# Mutating a minibinder against PTS sugar transporter subunit IIA

The target was PTS sugar transporter subunit IIA from Anaerococcus.

Target sequence: MLSDILFLERMSKVDKVNDWETAIEIATKPLIDDESVKSEYVNDMISSINKYGPYIVIDDYIAIPHAISEENVNKQSMSLLSIKEPVDLLGNPVKLFIVLAPEDRDSHMQSLAELSELLMDEEKKDIFINGSLEEINELIKKGA

Starting binder sequence: DRRRRKRRIMRRLIRFLARMAAADGGPNVEEYAELVRYLAKRAFGDGAEEFVREFEEAARRIR

The predicted pose of the binder on its target:
């Protein structure tokens, strides 16, 4: 289920980014390239964060950017950017950006449930934040 | 300590899910509450309803 929409080709790892807006752009690029979302979806997510504040920071180092955008999301998808050096997101250090692109209001619930369950486990969370993309991919395929 | 950390993570998830419900325009609040119940039951068992009430209160305040 989660592995159907978040898989290795949608994951990226970099050492450093200049700011959180750039991190979201980089994280979203695989979804733009495979036409799951339009490039404008990046602006939708940035606007949502500016409007609502850093609500998408769910734990130390982890952010899940998203927006509800029927116009700019072509199909339900997720992507992931792992960053070695923390980037500041409105006063919150972040190393992991997991982009969520819901096709509609309900389509993301199962994938969000699977992801949330994985992130509640401290050992699995550490793998998400600090592990290799291959280690992250294996956790997602294995499931909770 | 491990239980205390789980509760902290759960409360952060509750705030995140409450904001998602508000951003979605409100009709999904019950579905998000069921997600909170599911996660809380898996993590804590019988204490799940406490977290559901926290989520519902948070979602109401954001709206």
């Amino acid at each position: 289920m989660l592995s159907d929409i978040l898989f290795l080709e949608r994951m990226s790892k970099v050492d450093k980014v200049n700011d959180w807006e750039t991190a979201i752009e980089i994280a979203t690029k695989p979804l733009i390239d495979d036409e799951s979302v339009k490039s404008e979806y990046v602006n939708d997510m940035i606007s949502s964060i500016n409007k609502y504040g850093p609500y998408i920071v769910i734990d130390d180092y982890i952010a899940i950017p998203h927006a509800i955008s029927e116009e700019n999301v072509n199909k339900q998808s997720m992507s992931l950017l792992s960053i070695k050096e923390p980037v500041d997101l409105l006063g919150n250090p972040v190393k992991l950006f997991i982009v969520l692109a819901p096709e509609d209001r309900d389509s993301h619930m199962q994938s969000l449930a699977e992801l949330s369950e994985l992130l509640m486990d401290e050992e699995k969370k550490d793998i998400f934040i600090n592990g290799s993309l291959e280690e992250i991919n294996e956790l997602i395929k294995k499931g909770a | 300590d491990r239980r205390r950390r789980k509760r902290r993570i759960m409360r952060r998830l509750i705030r995140f899910l409450a904001r998602m419900a508000a951003a979605d325009g409100g009709p999904n609040v019950e579905e998000y509450a069921e997600l909170v119940r599911y996660l809380a039951k898996r993590a804590f068992g019988d204490g799940a309803e406490e977290f559901v009430r926290e989520f519902e209160e948070a979602a109401r305040r954001i709206r």

All structures and outcomes were computed rather than measured, with each effect judged by comparing predicted interfaces.

## K6→A

The first candidate, K6→A, left computed binding about level. In the binder's first helix, K6 had no consistent partner, and alanine only grazed target M120, so the lysine probably contributed little in this pose. The starting design remained the current lead.

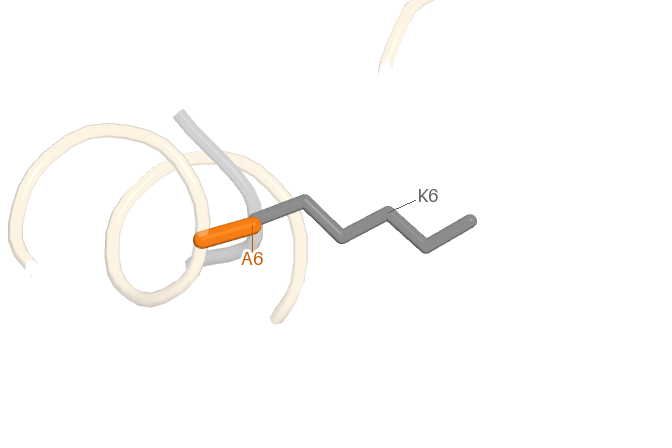
Binder K6→A, with the old side chain gray and the new one orange; target residues, blue in close-ups, are too distant to appear here. In every panel, a dashed line is a polar contact in that particular model; the text goes by what most predictions agree on, which may be fewer bonds.

## L13→E and Y38→K

Together, L13→E and Y38→K were predicted to be harmless. On the first helix, L13 had rested against target S116 and M120, and glutamate retained only M120. On the second, lysine gave up the hydrogen bond from Y38 to target E117. New contacts, including binder F16 with target V57, may have compensated. Neither mutation was kept.

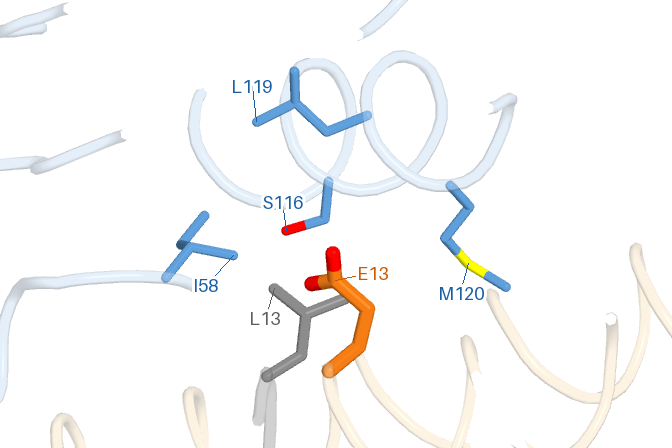
Binder L13→E beside target I58, S116, L119 and M120.

## Y38→H

With Y38→H alone, predicted binding hardly moved. Histidine skimmed target A113 and E117 without reproducing the tyrosine's hydrogen bond, again suggesting that this bond was dispensable. The current lead was unchanged.

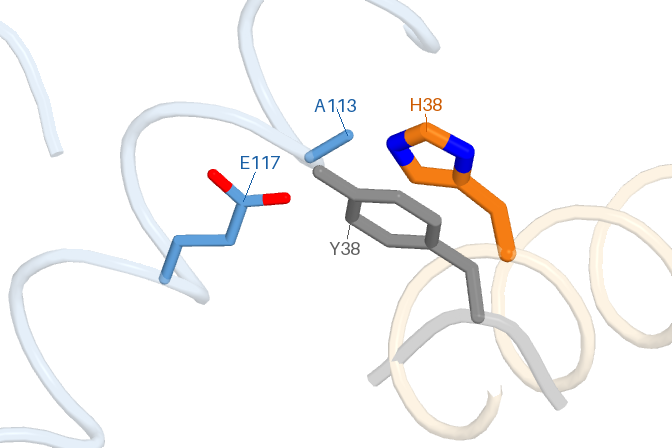
Binder Y38→H with target A113 and E117.

## A23→D

A23→D made a better predicted binder. Near the end of the first helix, alanine had scarcely reached target I68, whereas aspartate lay against it, and neighbouring binder D24 lost that contact. Farther away, binder R8 gained a salt bridge to target D60, while R12 lost one to target D59. The longer side chain may have seated the helix better. This candidate became the current lead.

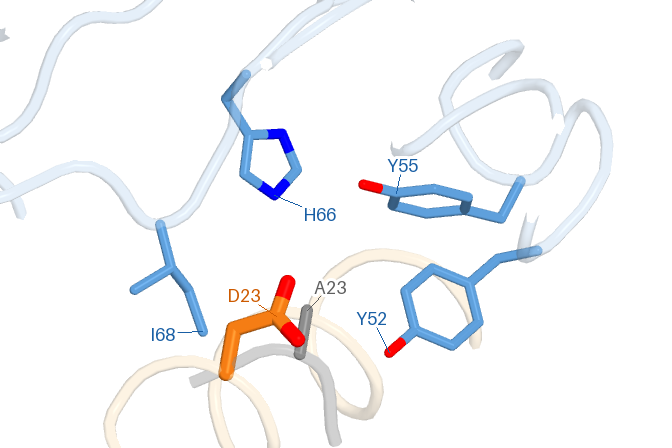
Binder A23→D among target Y52, Y55, H66 and I68.

## D23→V

The D23→V candidate performed about as well as the current lead in silico. Valine exchanged the contact with target I68 for the rings of Y52 and Y55, reasonable partners for a nonpolar branch. Position 23 therefore seemed to benefit from something larger than alanine without requiring a negative charge. Aspartate was retained.

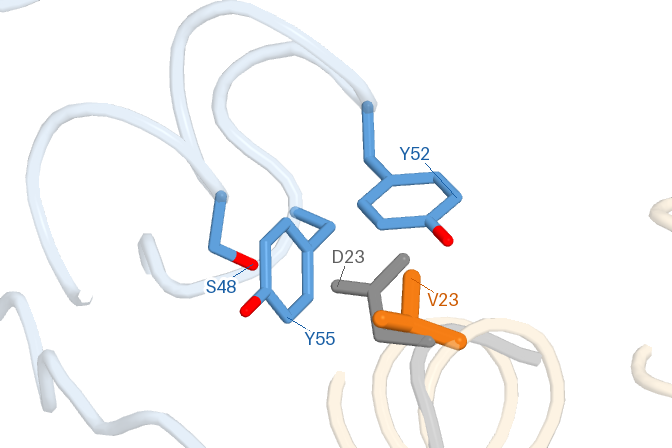
Binder D23→V near target S48, Y52 and Y55, with the old binder superimposed on the new pose.

## R19→K and L39→T

Combining R19→K with L39→T sent computed binding down. Lysine preserved the arginine's contacts with target Y52 and Y55. In the second helix, however, L39 had leaned on target S116 and E117, and the shorter, more polar threonine only brushed S116 and M120. That loss was the likelier cause, although the mutations were not separated. Both were dropped.

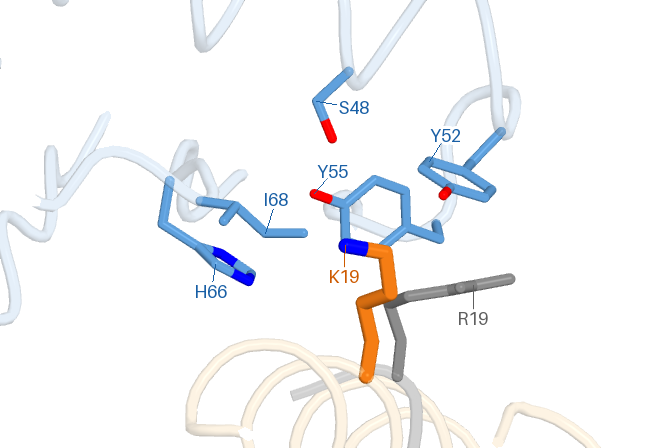
Binder R19→K with target S48, Y52, Y55, H66 and I68.

## Y32→R

Y32→R was predicted to be harmful and was not kept. From the second helix, tyrosine had both lain against target M109 and hydrogen-bonded to H108. Arginine maintained only the M109 contact. A rigid ring carrying a hydroxyl apparently suited this spot better than a flexible, positively charged chain.

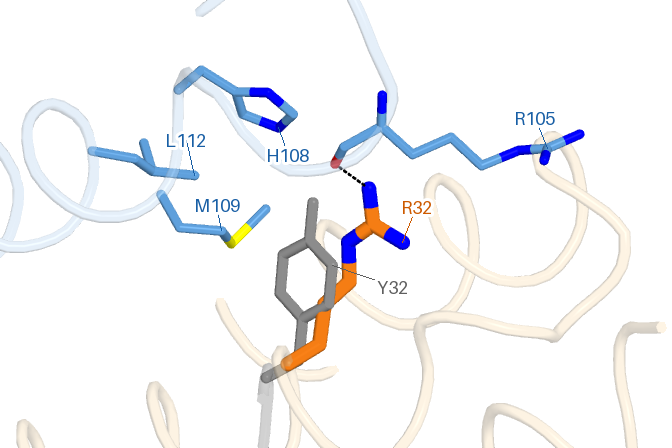
Binder Y32→R beside target R105, H108, M109 and L112.

## N28→S and L39→D

The candidate carrying N28→S and L39→D was predicted to bind far worse and was discarded. Binder N28 had hydrogen-bonded to the backbone of target R105, while L39 had covered target S116 and E117. The new complex was too uncertain for its contacts to be read. Placing a carboxylate near target E117 was plausibly costly, but the serine could also have contributed.

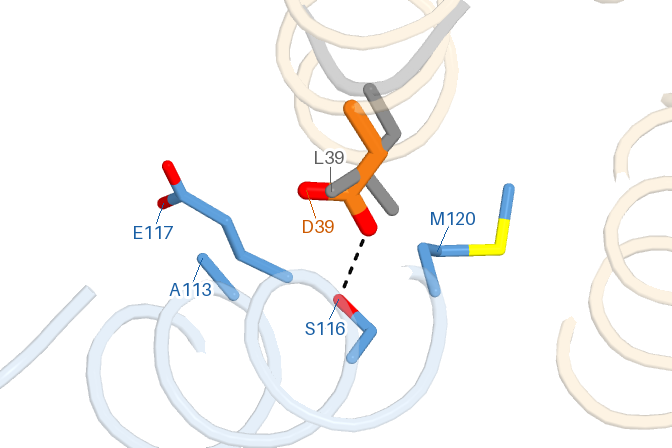
Binder L39→D with target A113, S116, E117 and M120.

## L39→Q and R42→M

With L39→Q and R42→M, computed binding fell steeply, and the current lead stood. Both original side chains had contacted target E117, with R42 supplying a salt bridge. No reliable arrangement emerged for the candidate, so any explanation rested on chemistry: glutamine made a hydrophobic contact polar, and methionine could not pair with the target's charge.

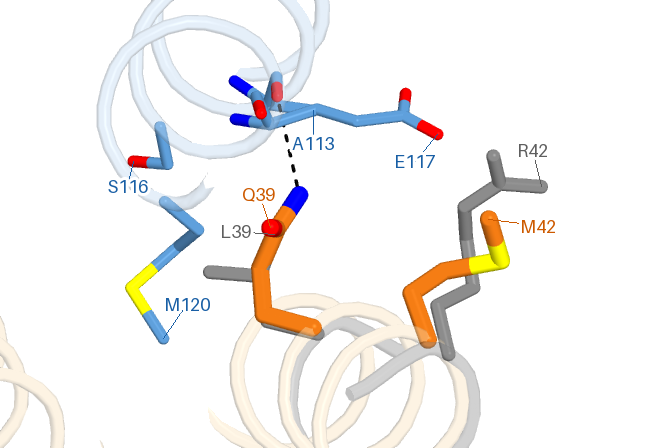
Binder L39→Q and R42→M near target A113, S116, E117 and M120.

## L35→Y

L35→Y underperformed in silico and was set aside. Midway along the second helix, leucine had fitted against target M109 and A113, but tyrosine held only M109. The hydrogen bonds from binder Y32 and Y38 to target H108 and E117 also disappeared, suggesting that the bulky ring disturbed the fit on either side.

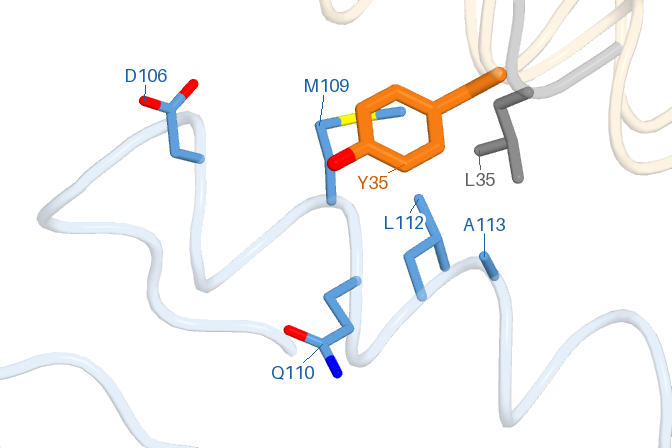
Binder L35→Y among target D106, M109, Q110, L112 and A113.

## Y38→F and R42→W

Y38→F with R42→W gave a poorer predicted binder, and neither was carried forward. Phenylalanine lacked the hydroxyl that had bonded to target E117, and tryptophan still touched E117 but formed no salt bridge. Since earlier candidates had tolerated losing the Y38 bond, the arginine was the stronger suspect, though losing both polar interactions at once may have mattered.

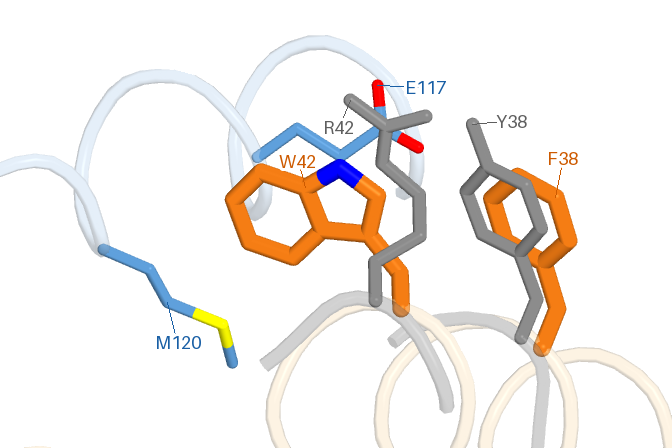
Binder Y38→F and R42→W beside target E117 and M120.

## P27→R and E31→S

When P27→R and E31→S were introduced early in the second helix, computed binding went up. Binder E31 had held its negative charge near target D106. Serine replaced that likely repulsion with a hydrogen bond and also met target M109. Position 27 was harder to rationalize, since a proline that grazed target R105 became a second positive charge beside it. The chemistry pointed to serine, but neither mutation was tested alone. Both entered the current lead.

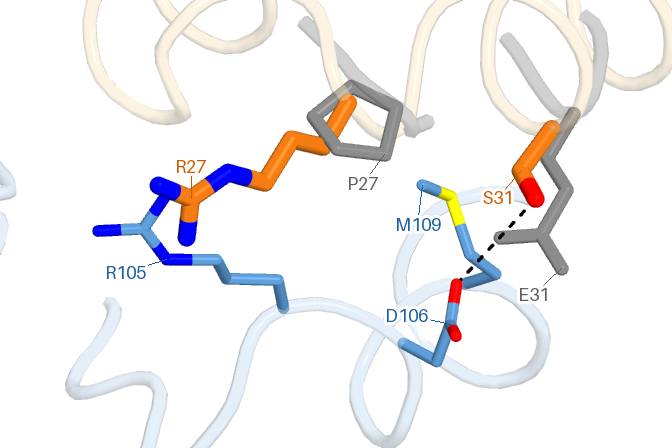
Binder P27→R and E31→S with target R105, D106 and M109.

## F16→Y

F16→Y was predicted to be helpful. This first-helix phenylalanine already occupied a largely hydrophobic patch formed by target I56, I58, I64 and H66. Tyrosine kept those contacts, added target Y55, and hydrogen-bonded to H66 and the backbone of I64. Binder R5 also gained hydrogen bonds to the target backbone at L119 and M120, so the benefit may have extended along the helix. The candidate took over as the current lead.

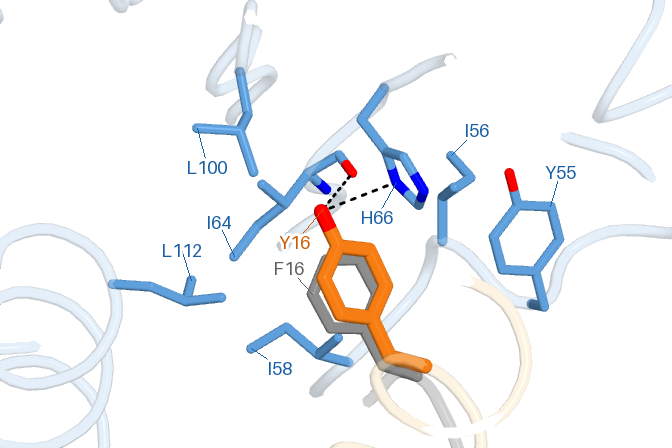
Binder F16→Y among target Y55, I56, I58, I64, H66, L100 and L112.

## I9→V and Y16→M

The pair I9→V and Y16→M outperformed the current lead in silico and replaced it. Valine stayed against target D59 but no longer reached M120. Methionine touched the same target residues as tyrosine without its hydrogen bonds, and binder M20 gained contact with target L112. Those bonds were evidently not essential. Covering the patch out to target Y55, as both tyrosine and methionine did, may have mattered more, although the valine's share remained unknown.

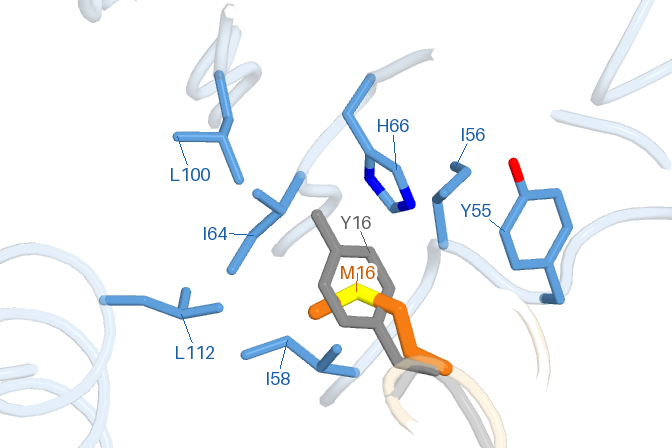
Binder Y16→M with target Y55, I56, I58, I64, H66, L100 and L112.

## R5→K and K6→A

R5→K together with K6→A was predicted to bind worse and was rejected. Binder R5 had formed a salt bridge to target D59 and hydrogen bonds to the backbone of L119 and M120. Lysine, lacking arginine's branched set of donors, merely skimmed target E122. This looked like the main loss, given that K6→A had been neutral earlier. By now, however, K6 rested against target M120, so shortening it could also have cost something.

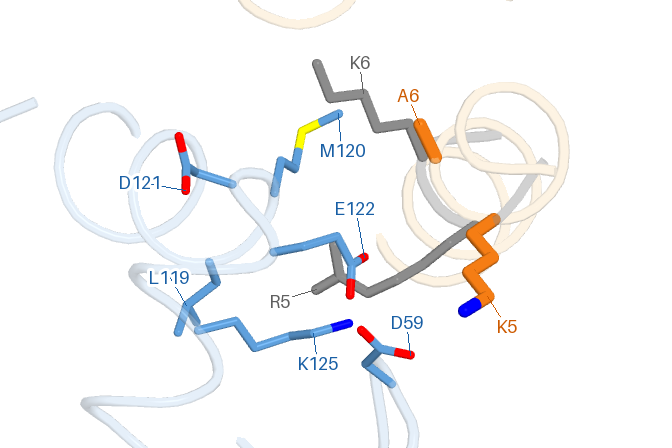
Binder R5→K and K6→A near target D59, L119, M120, D121, E122 and K125.

## N28→T and R63→Q

N28→T and R63→Q made no clear difference to predicted binding and were not adopted. Threonine remained against target R105 without the asparagine's backbone hydrogen bond, suggesting that this bond was optional. At the binder's C-terminus, neither R63 nor Q63 engaged the target consistently.

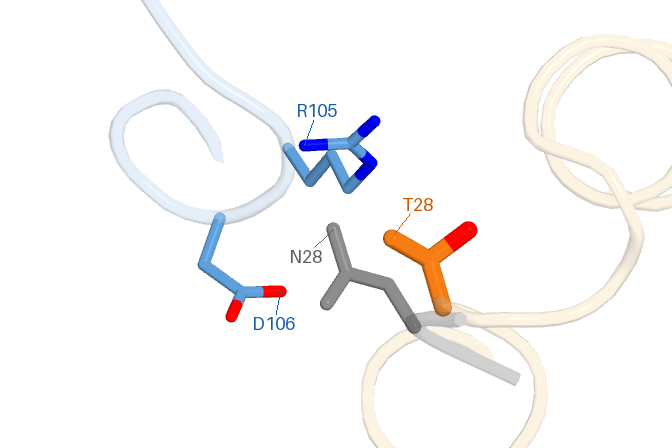
Binder N28→T beside target R105 and D106.

## I9→V, F16→M, A23→D, P27→R and E31→S together

The best design overall carried these five mutations. It was a far better predicted binder than the start, and its interface was modelled with confidence.

Final binder sequence: DRRRRKRRVMRRLIRMLARMAADDGGRNVESYAELVRYLAKRAFGDGAEEFVREFEEAARRIR

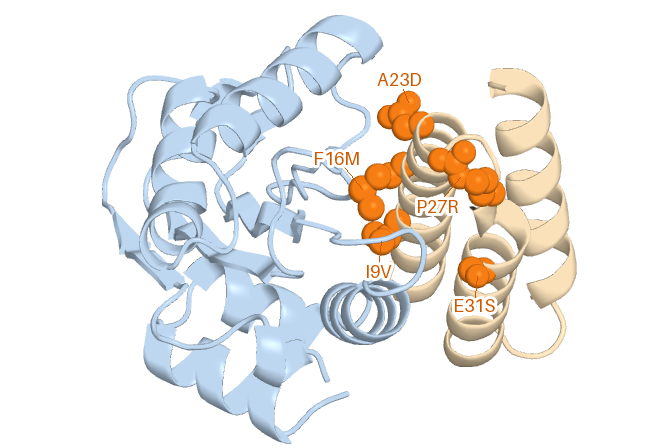
The whole final complex, with the target pale blue, the binder pale orange and side chains that differ from the start as orange spheres.

On the binder's first helix, the predictions favored a large, mostly nonpolar side chain at position 16 to cover target Y55, I56, I58, I64 and H66. Methionine, introduced with V9, did best there. Position 23 preferred something larger than alanine, with aspartate and valine comparable. Near the N-terminus, the models favored keeping R5 and K6 together against target D59, L119 and M120.

On the second helix, they favored a small, neutral hydrogen-bonding residue at 31 opposite target D106, at least alongside R27. They also preferred tyrosine at 32 for target H108 and M109, leucines at 35 and 39 along the target helix from L112 to E117, and arginine at 42 to pair with E117. The hydrogen bonds from binder positions 28 and 38 appeared more expendable.

The clearest things to avoid for predicted binding were arginine at 32 and a bulky tyrosine at 35. Paired mutations also argued, less directly, against an acid at 31, a polar or charged residue at 39, and removal of the positive charge at 42.